Mutants of a minibinder against a cytidyltransferase-like domain-containing protein

The target was a cytidyltransferase-like domain-containing protein: MKKVAVFGTFDILHPGHINFLRQARSLGQYLLVIVARDKFVQQAKTAPPINNEQKRLSTLRRANLMDKAILGSKTHNYFRTLRSNAITTIALGYDQKPSIPILKKELKIHQLKNIAVKRLRAFKPNLFKSSIIKLKEMRLNAK

The starting minibinder, our first template, was: EEFENDSPEARRLVRIVLYYGSEAYERARRRLAGDPEARNFLLFVYIEFAGSVTRADAEEALAQ

Computed backbone of the complex, before any changes:
Amino acid sequence: MKKVAVFGTFDILHPGHINFLRQARSLGQYLLVIVARDKFVQQAKTAPPINNEQKRLSTLRRANLMDKAILGSKTHNYFRTLRSNAITTIALGYDQKPSIPILKKELKIHQLKNIAVKRLRAFKPNLFKSSIIKLKEMRLNAK
Amino acid sequence: EEFENDSPEARRLVRIVLYYGSEAYERARRRLAGDPEARNFLLFVYIEFAGSVTRADAEEALAQ
């Protein structure tokens, strides 16, 4: 069973977030969304999110695009979170870092070498490559 | 589960990494070798917020 995890703040849901979650869901049979805590965002940036973590979590759950949504680890041990949820795949957004080789190296160090890492496609249509266009034609049977 | 990372060095290094990218990440990771929790923080902040820091913010962090 392929169990997919994604990370994000998801402050105000917009079409880019919806697209991101749908792509991630398509990679497997189970999608876990790990939502950044308020404190995590504050430590990384100068300002808190517009919506607090409970609001962001509840909004995600109402959107119903995943099987489970949880807040991230208070100790930043997301490797334990991945392990305890039996995650098999991490999906990265188009612009999320680090590179796949760097992330796989970190996973190997934490005894999670069997987790696949996949980078998702950009939301904007101006990145239409032949593969993206072909997938749309196959799904719609038109074009 | 009330424990929180309160490493001023890690927070400063994060801003540098978020602006300058992968070479800064590798250097910061080595500086945090004795602090696994700070290393985890650095990695996952980099995943989520890379590119969200201005040059001014990064220069302020370097000056500290």

Every structure and binding effect here came from computation, and none was measured.

1. The first mutant paired L43F with F49A in the binder's third helix. The starting design had no reliable placement on the target, so neither residue had assignable contacts. What the pair did to predicted binding was reduce it. The mutant could not be placed either, leaving the cause open.

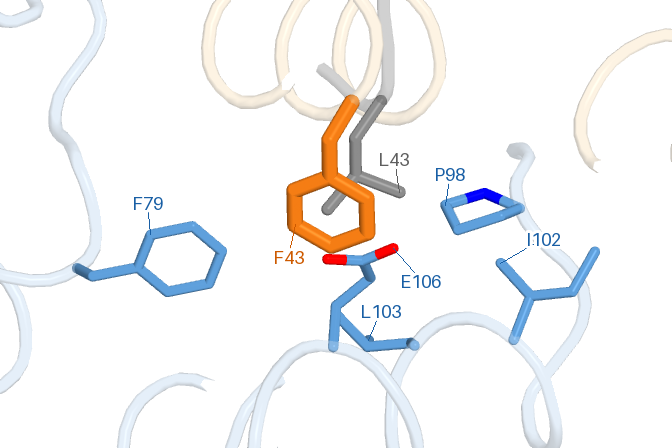
L43F is shown with the old side chain gray, the new one orange, and target residues Phe79, Pro98, Ile102, Leu103 and Glu106 blue. Dashes in these pictures mark polar contacts in a single prediction; only those that persist from model to model count as bonds in the text.

2. Next came R15N in the binder's first helix and I47N in its third, again with no known partners. Under these mutations, predicted affinity went down. The binding mode remained uncertain, so no contact explained the drop.

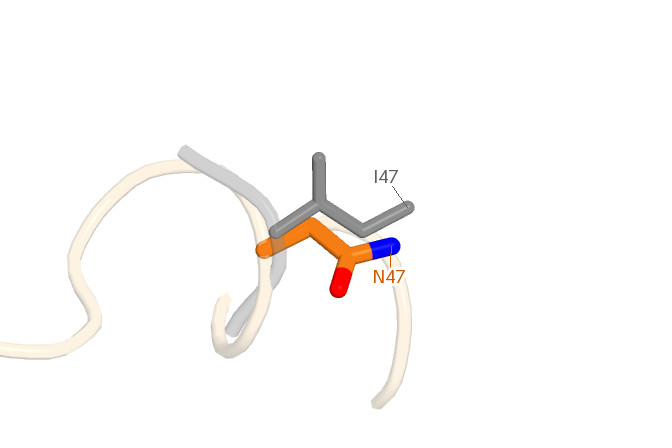
I47N is shown with the old binder laid onto the new pose and no target residue near enough to draw.

3. L43S, by itself, put a small polar side chain in place of binder Leu43, whose partners were still undefined. With it, the binder was expected to bind less tightly. Lost hydrophobic surface may have mattered, but there was no dependable complex to check.

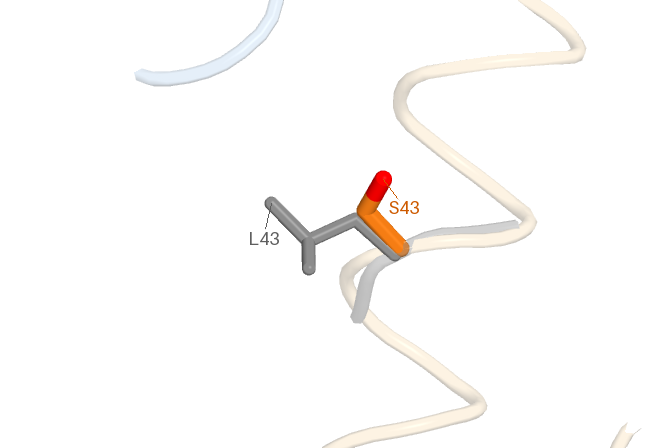
L43S appears with the old binder overlaid on the new pose and no target residue in range.

4. E4Q removed the charge of Glu4, in the binder's opening loop and likewise without assignable contacts. Its effect on predicted binding was to improve it, and this mutant became the template. The binder now had a credible placement, although Gln4 made no consistent contact that would explain the gain.

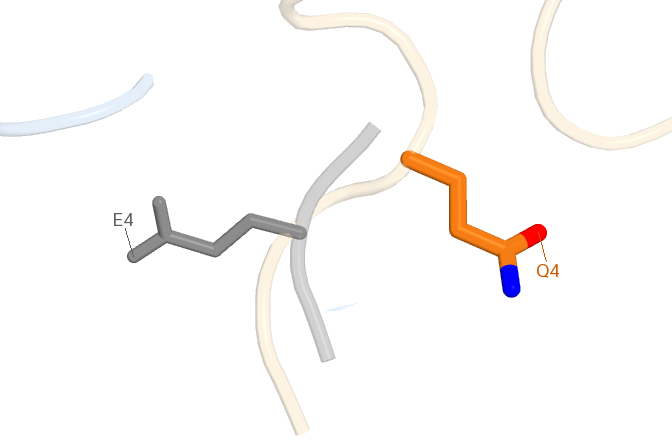
E4Q is shown with the old binder laid onto the new pose and no target residue close by.

5. Y25H came with I47D. Binder Tyr25, in the second helix, had rested on target Ile102 and hydrogen-bonded to Glu106, while binder Ile47 lay against target Lys97 and Pro98. Under this pair, computed affinity fell sharply. No reliable complex remained. Burying a carboxylate against nonpolar atoms is costly, and histidine may have fallen short of Glu106, but the effects were not separated.

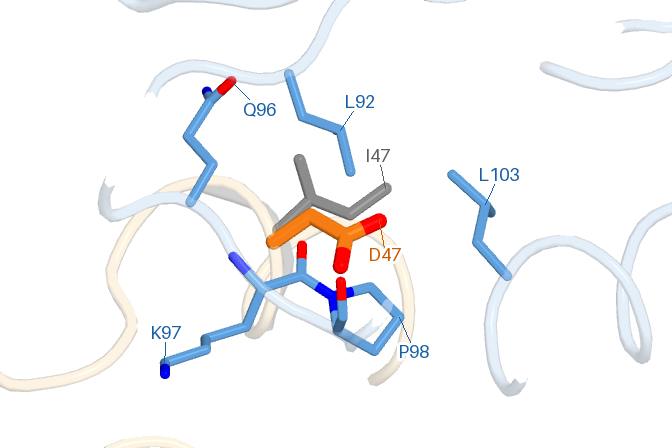
I47D is overlaid on the template's pose, near target Gln96, Lys97, Pro98 and Leu103.

6. R11V and Y46K changed binder Arg11, which had touched target Gln43 from the first helix, and binder Tyr46, which had covered target Lys97 and Pro98 from the third. With both, the binder was expected to bind far less tightly. Its placement became uncertain, perhaps partly because a positive charge replaced a ring beside a target lysine.

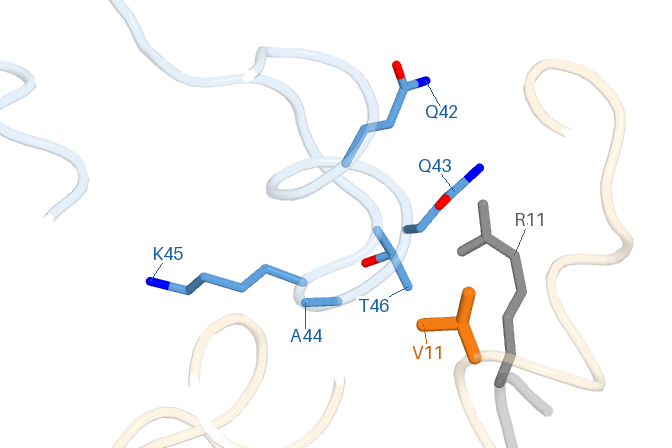
R11V is overlaid on the template's pose, near target Gln43, Ala44 and Lys45.

7. F3H and E48H introduced two histidines. Binder Phe3, in the opening loop, had leaned on target Gln43 and His76. Binder Glu48, in the third helix, had touched target Gly8 and hydrogen-bonded to the backbone and side chain of Thr9. What this did to modelled binding was reduce it greatly. No trustworthy pose emerged, and losing either the phenyl packing or the carboxylate's bonds could have been responsible.

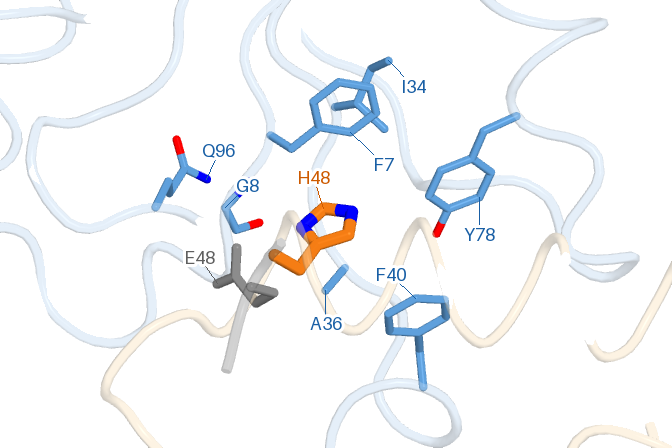
E48H is shown among target residues including Phe7, Gly8, Ala36 and Tyr78.

8. N40R and L43M both lay in the binder's third helix. Asn40 had contacted target His76 and Phe79 and hydrogen-bonded to His110, while Leu43 had nestled among target Phe79, Pro98, Leu103 and Glu106. Under these mutations, predicted affinity dropped steeply. The binder had no clear position, possibly because bulky arginine or flexible methionine fitted this patch poorly.

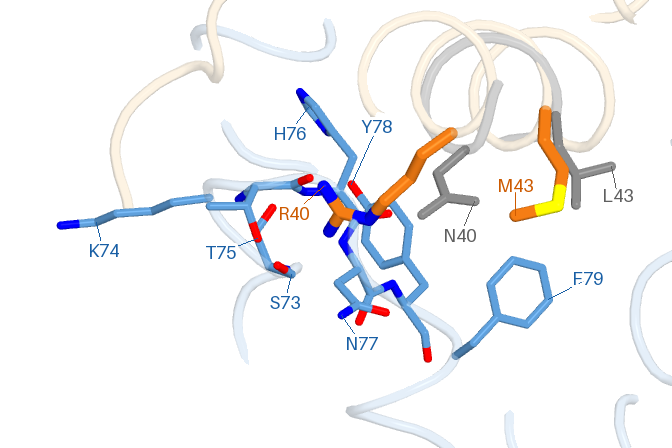
N40R and L43M are overlaid on the template's pose, with target His76, Asn77, Tyr78 and Phe79.

9. Then came S22D, in the binder's second helix, and S52Q, in the loop after its third. The serines had only grazed target Ile102 and Lys45, respectively. With this pair, the binder was expected to bind more tightly, and it became the template. Asp22 hydrogen-bonded to the backbone and side chain of target Ser99 and packed against Ile102, while Gln52 lay along target Lys45 and hydrogen-bonded to it. Either longer polar side chain could have helped by reaching partners that serine missed.

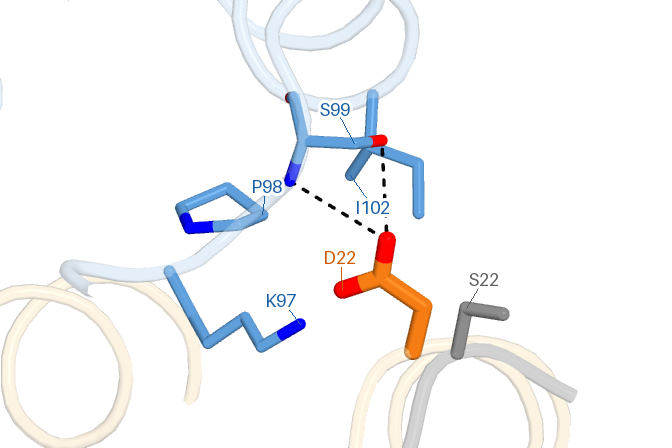
S22D is shown with target Lys97, Pro98, Ser99 and Ile102.

10. Y46M was paired with D57Y. Binder Tyr46 had sat against target Lys97 and Pro98, and Asp57, in the binder's fourth helix, had touched and hydrogen-bonded to target Thr46. The effect on predicted binding was a large reduction. The complex was no longer well defined. Both mutants lacking Tyr46 had fared badly, suggesting that its ring mattered, though neither changed it alone.

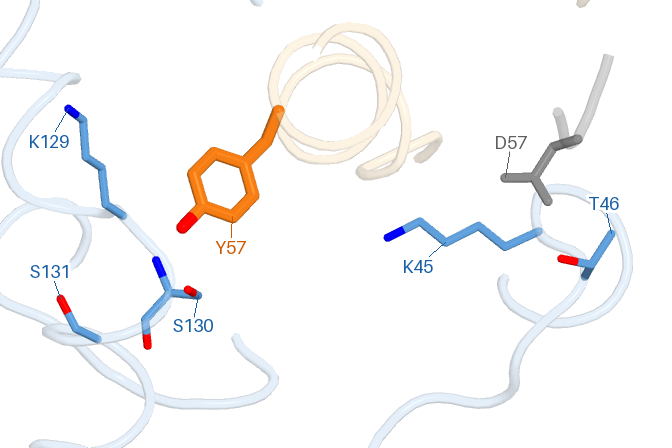
D57Y is overlaid on the template's pose, near target Lys45, Thr46 and Ser130.

11. F3D and Q4Y altered the binder's opening loop, where Phe3 now lay against target Arg37, Lys39, Phe40 and Lys74, and Gln4 just brushed target Thr75. Under these mutations, computed affinity went down. Tyr4 reached target Gln43, but Asp3 had no lasting partner, so the new ring probably did not make up for the lost one.

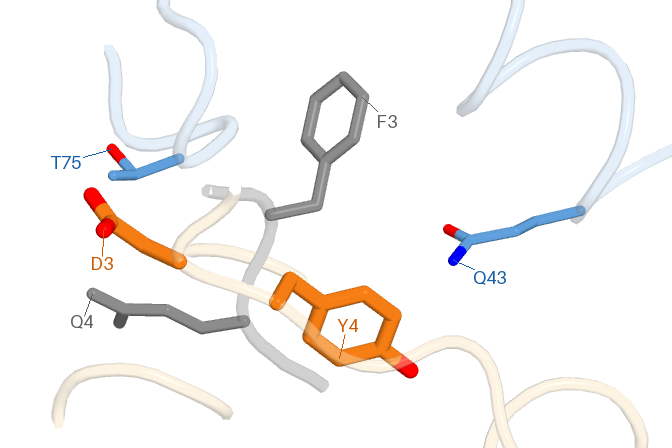
F3D and Q4Y appear with target Gln43 and Thr75, the old binder laid onto the new pose.

12. D6F and A50G changed two binder loops. Asp6 had scarcely reached target Gln43, and Ala50 had rested on target Lys97. With them, the binder was expected to bind more tightly, and both entered the template. Phe6 settled against target Phe40 and His76, Gly50 only skimmed Lys97, and the binder's backbone gained hydrogen bonds to target Lys74. These gains plausibly outweighed hydrogen bonds lost at target Gln43 and Lys45, though neither mutation was tested alone.

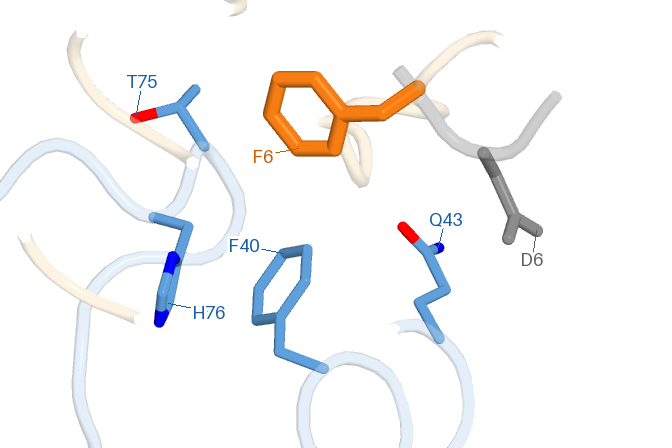
D6F is shown with target Phe40, Gln43, Thr75 and His76.

13. R11H replaced just binder Arg11, which had leaned on target Gln43. What it did to predicted binding was weaken it. His11 kept that contact and even hydrogen-bonded to the Gln43 backbone, but binder Glu1 and Gln4 lost their backbone bonds to target Lys74. A local gain apparently came at a greater cost elsewhere.

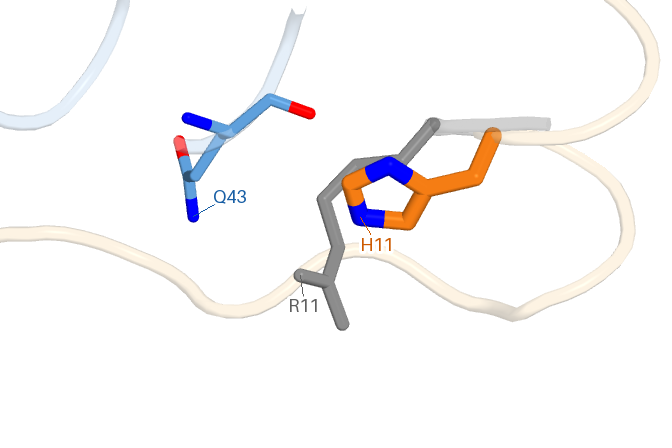
R11H is shown beside target Gln43.

14. V14I came with L43R. Binder Val14, in the first helix, had touched target Ala44, and binder Leu43 had met target Phe79, Pro98 and Glu106. Under this pair, modelled affinity fell a long way. No convincing placement survived. Every replacement of Leu43 had accompanied a loss, suggesting that this largely nonpolar patch preferred leucine's shape, although Ile14 may have contributed.

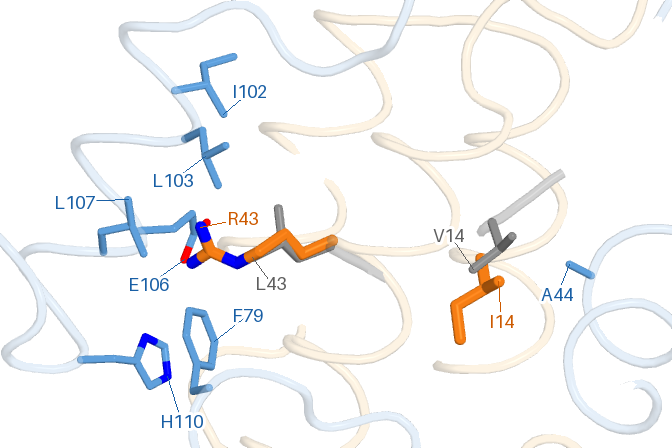
L43R and V14I are overlaid on the template's pose, with target Ala44, Phe79, Leu103 and Glu106.

15. N5E and Y25R introduced opposite charges. Asn5, in the binder's opening loop, had hydrogen-bonded to target Lys39, and binder Tyr25 still engaged target Ile102 and Glu106. With these, the binder was expected to bind much less tightly. Its contacts could not be assigned. Arginine might have paired with Glu106, but any such benefit seemingly failed to offset losing the ring, the asparagine or both.

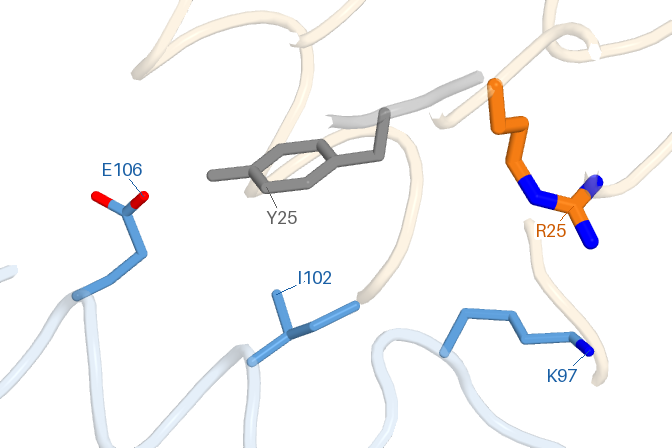
Y25R is shown with target Lys97, Ile102 and Glu106.

16. F49I shortened binder Phe49, which had spanned target Ala36, Val41, Ala44 and Lys45. What it did to computed binding was improve it, making this the template. Ile49 retained only Lys45, while binder Glu1, Gln4 and Asp22 gained packing against target Lys74, Phe40 and Pro98, respectively. The benefit may therefore have come from small adjustments elsewhere.

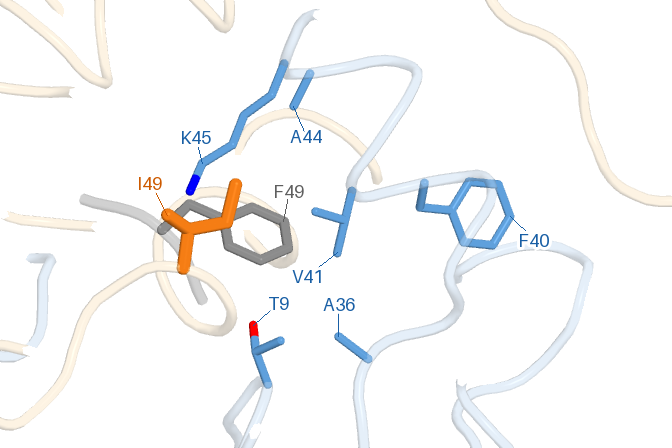
F49I is shown among target residues including Ala36, Val41, Ala44 and Lys45.

17. F44I was joined by A58S. Binder Phe44, in the third helix, had sat among target Phe7, His76, Tyr78 and Phe79, whereas binder Ala58, in the fourth, had no regular partner. Under these mutations, predicted affinity went down sharply. The binder shifted, with Ile44 against target Phe40 and Tyr78 and Ser58 against target His14. Isoleucine probably could not fill the aromatic pocket, though its effect was not isolated.

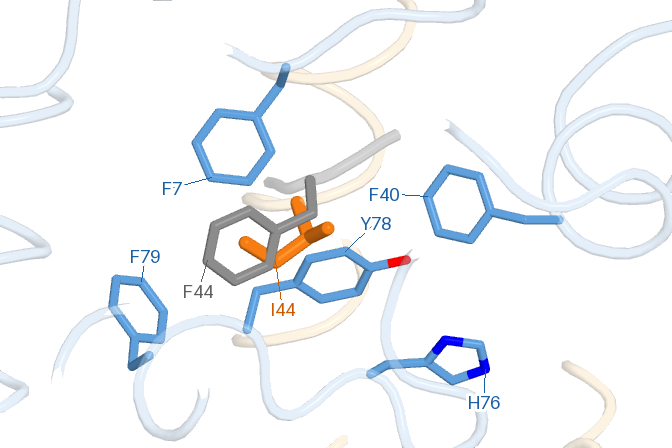
F44I is shown with target Phe7, Phe40, His76, Tyr78 and Phe79.

18. V45S came with I49F, which restored phenylalanine in the binder's third helix. Val45 had contacted target Ala44, and Ile49 target Lys45. With both mutations, the binder was expected to bind more tightly, and they were kept. Ser45 lightly touched target His76, while Phe49 spread across target Ala36, Phe40, Val41, Ala44 and Thr46. Since isoleucine had been preferred alongside Val45, the smaller serine may have given the ring room to settle.

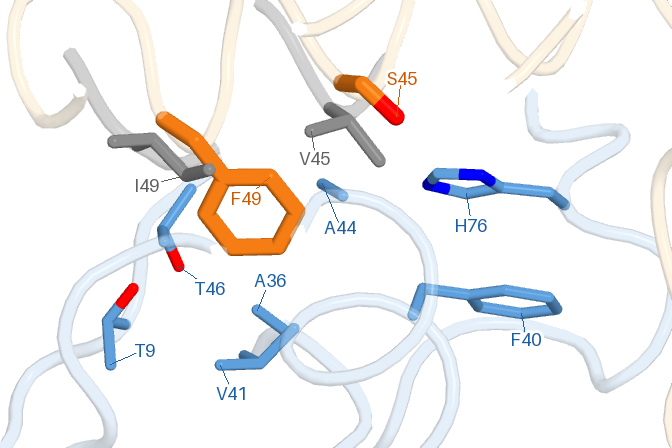
I49F and V45S are shown with target Ala36, Phe40, Val41, Ala44, Thr46 and His76.

That last mutant was the best overall and was predicted to bind far better than the start. It carried E4Q, D6F, S22D, V45S, A50G and S52Q: EEFQNFSPEARRLVRIVLYYGDEAYERARRRLAGDPEARNFLLFSYIEFGGQVTRADAEEALAQ

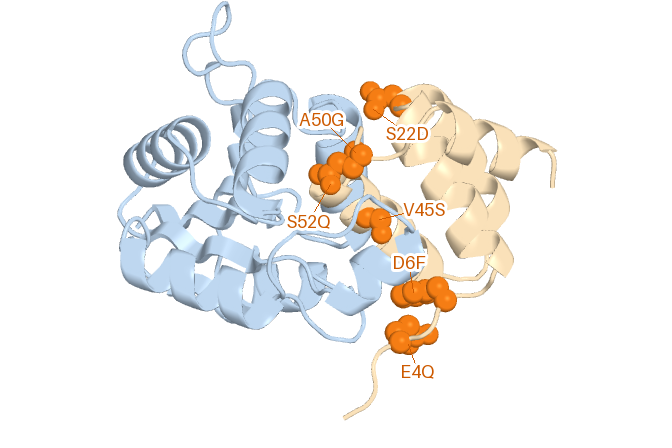
The whole final complex is shown with the target pale blue, the binder pale orange, and side chains that differ from the start as orange spheres.

So what did this target want? The predictions favored a largely hydrophobic face on the binder's third helix: Leu43 against target Phe79 and Leu103, Phe44 in the aromatic pocket, and Tyr46 and Ile47 over target Pro98. Binder Glu48 supplied hydrogen bonds to target His76 and Tyr78, and Phe49 did best with a small neighbor at position 45.

Around that core, they favored rings at binder positions 3 and 6 against target Phe40, and neutral glutamine at position 4. On the other flank, binder Asp22 offered a hydrogen-bond partner to target Ser99, and binder Tyr25 combined packing on target Ile102 with a bond to Glu106.

They disfavored putting charges at the binder's hydrophobic contacts, replacing Leu43, and removing the rings at positions 3, 25, 44 and 46, although most of that evidence came from paired mutations.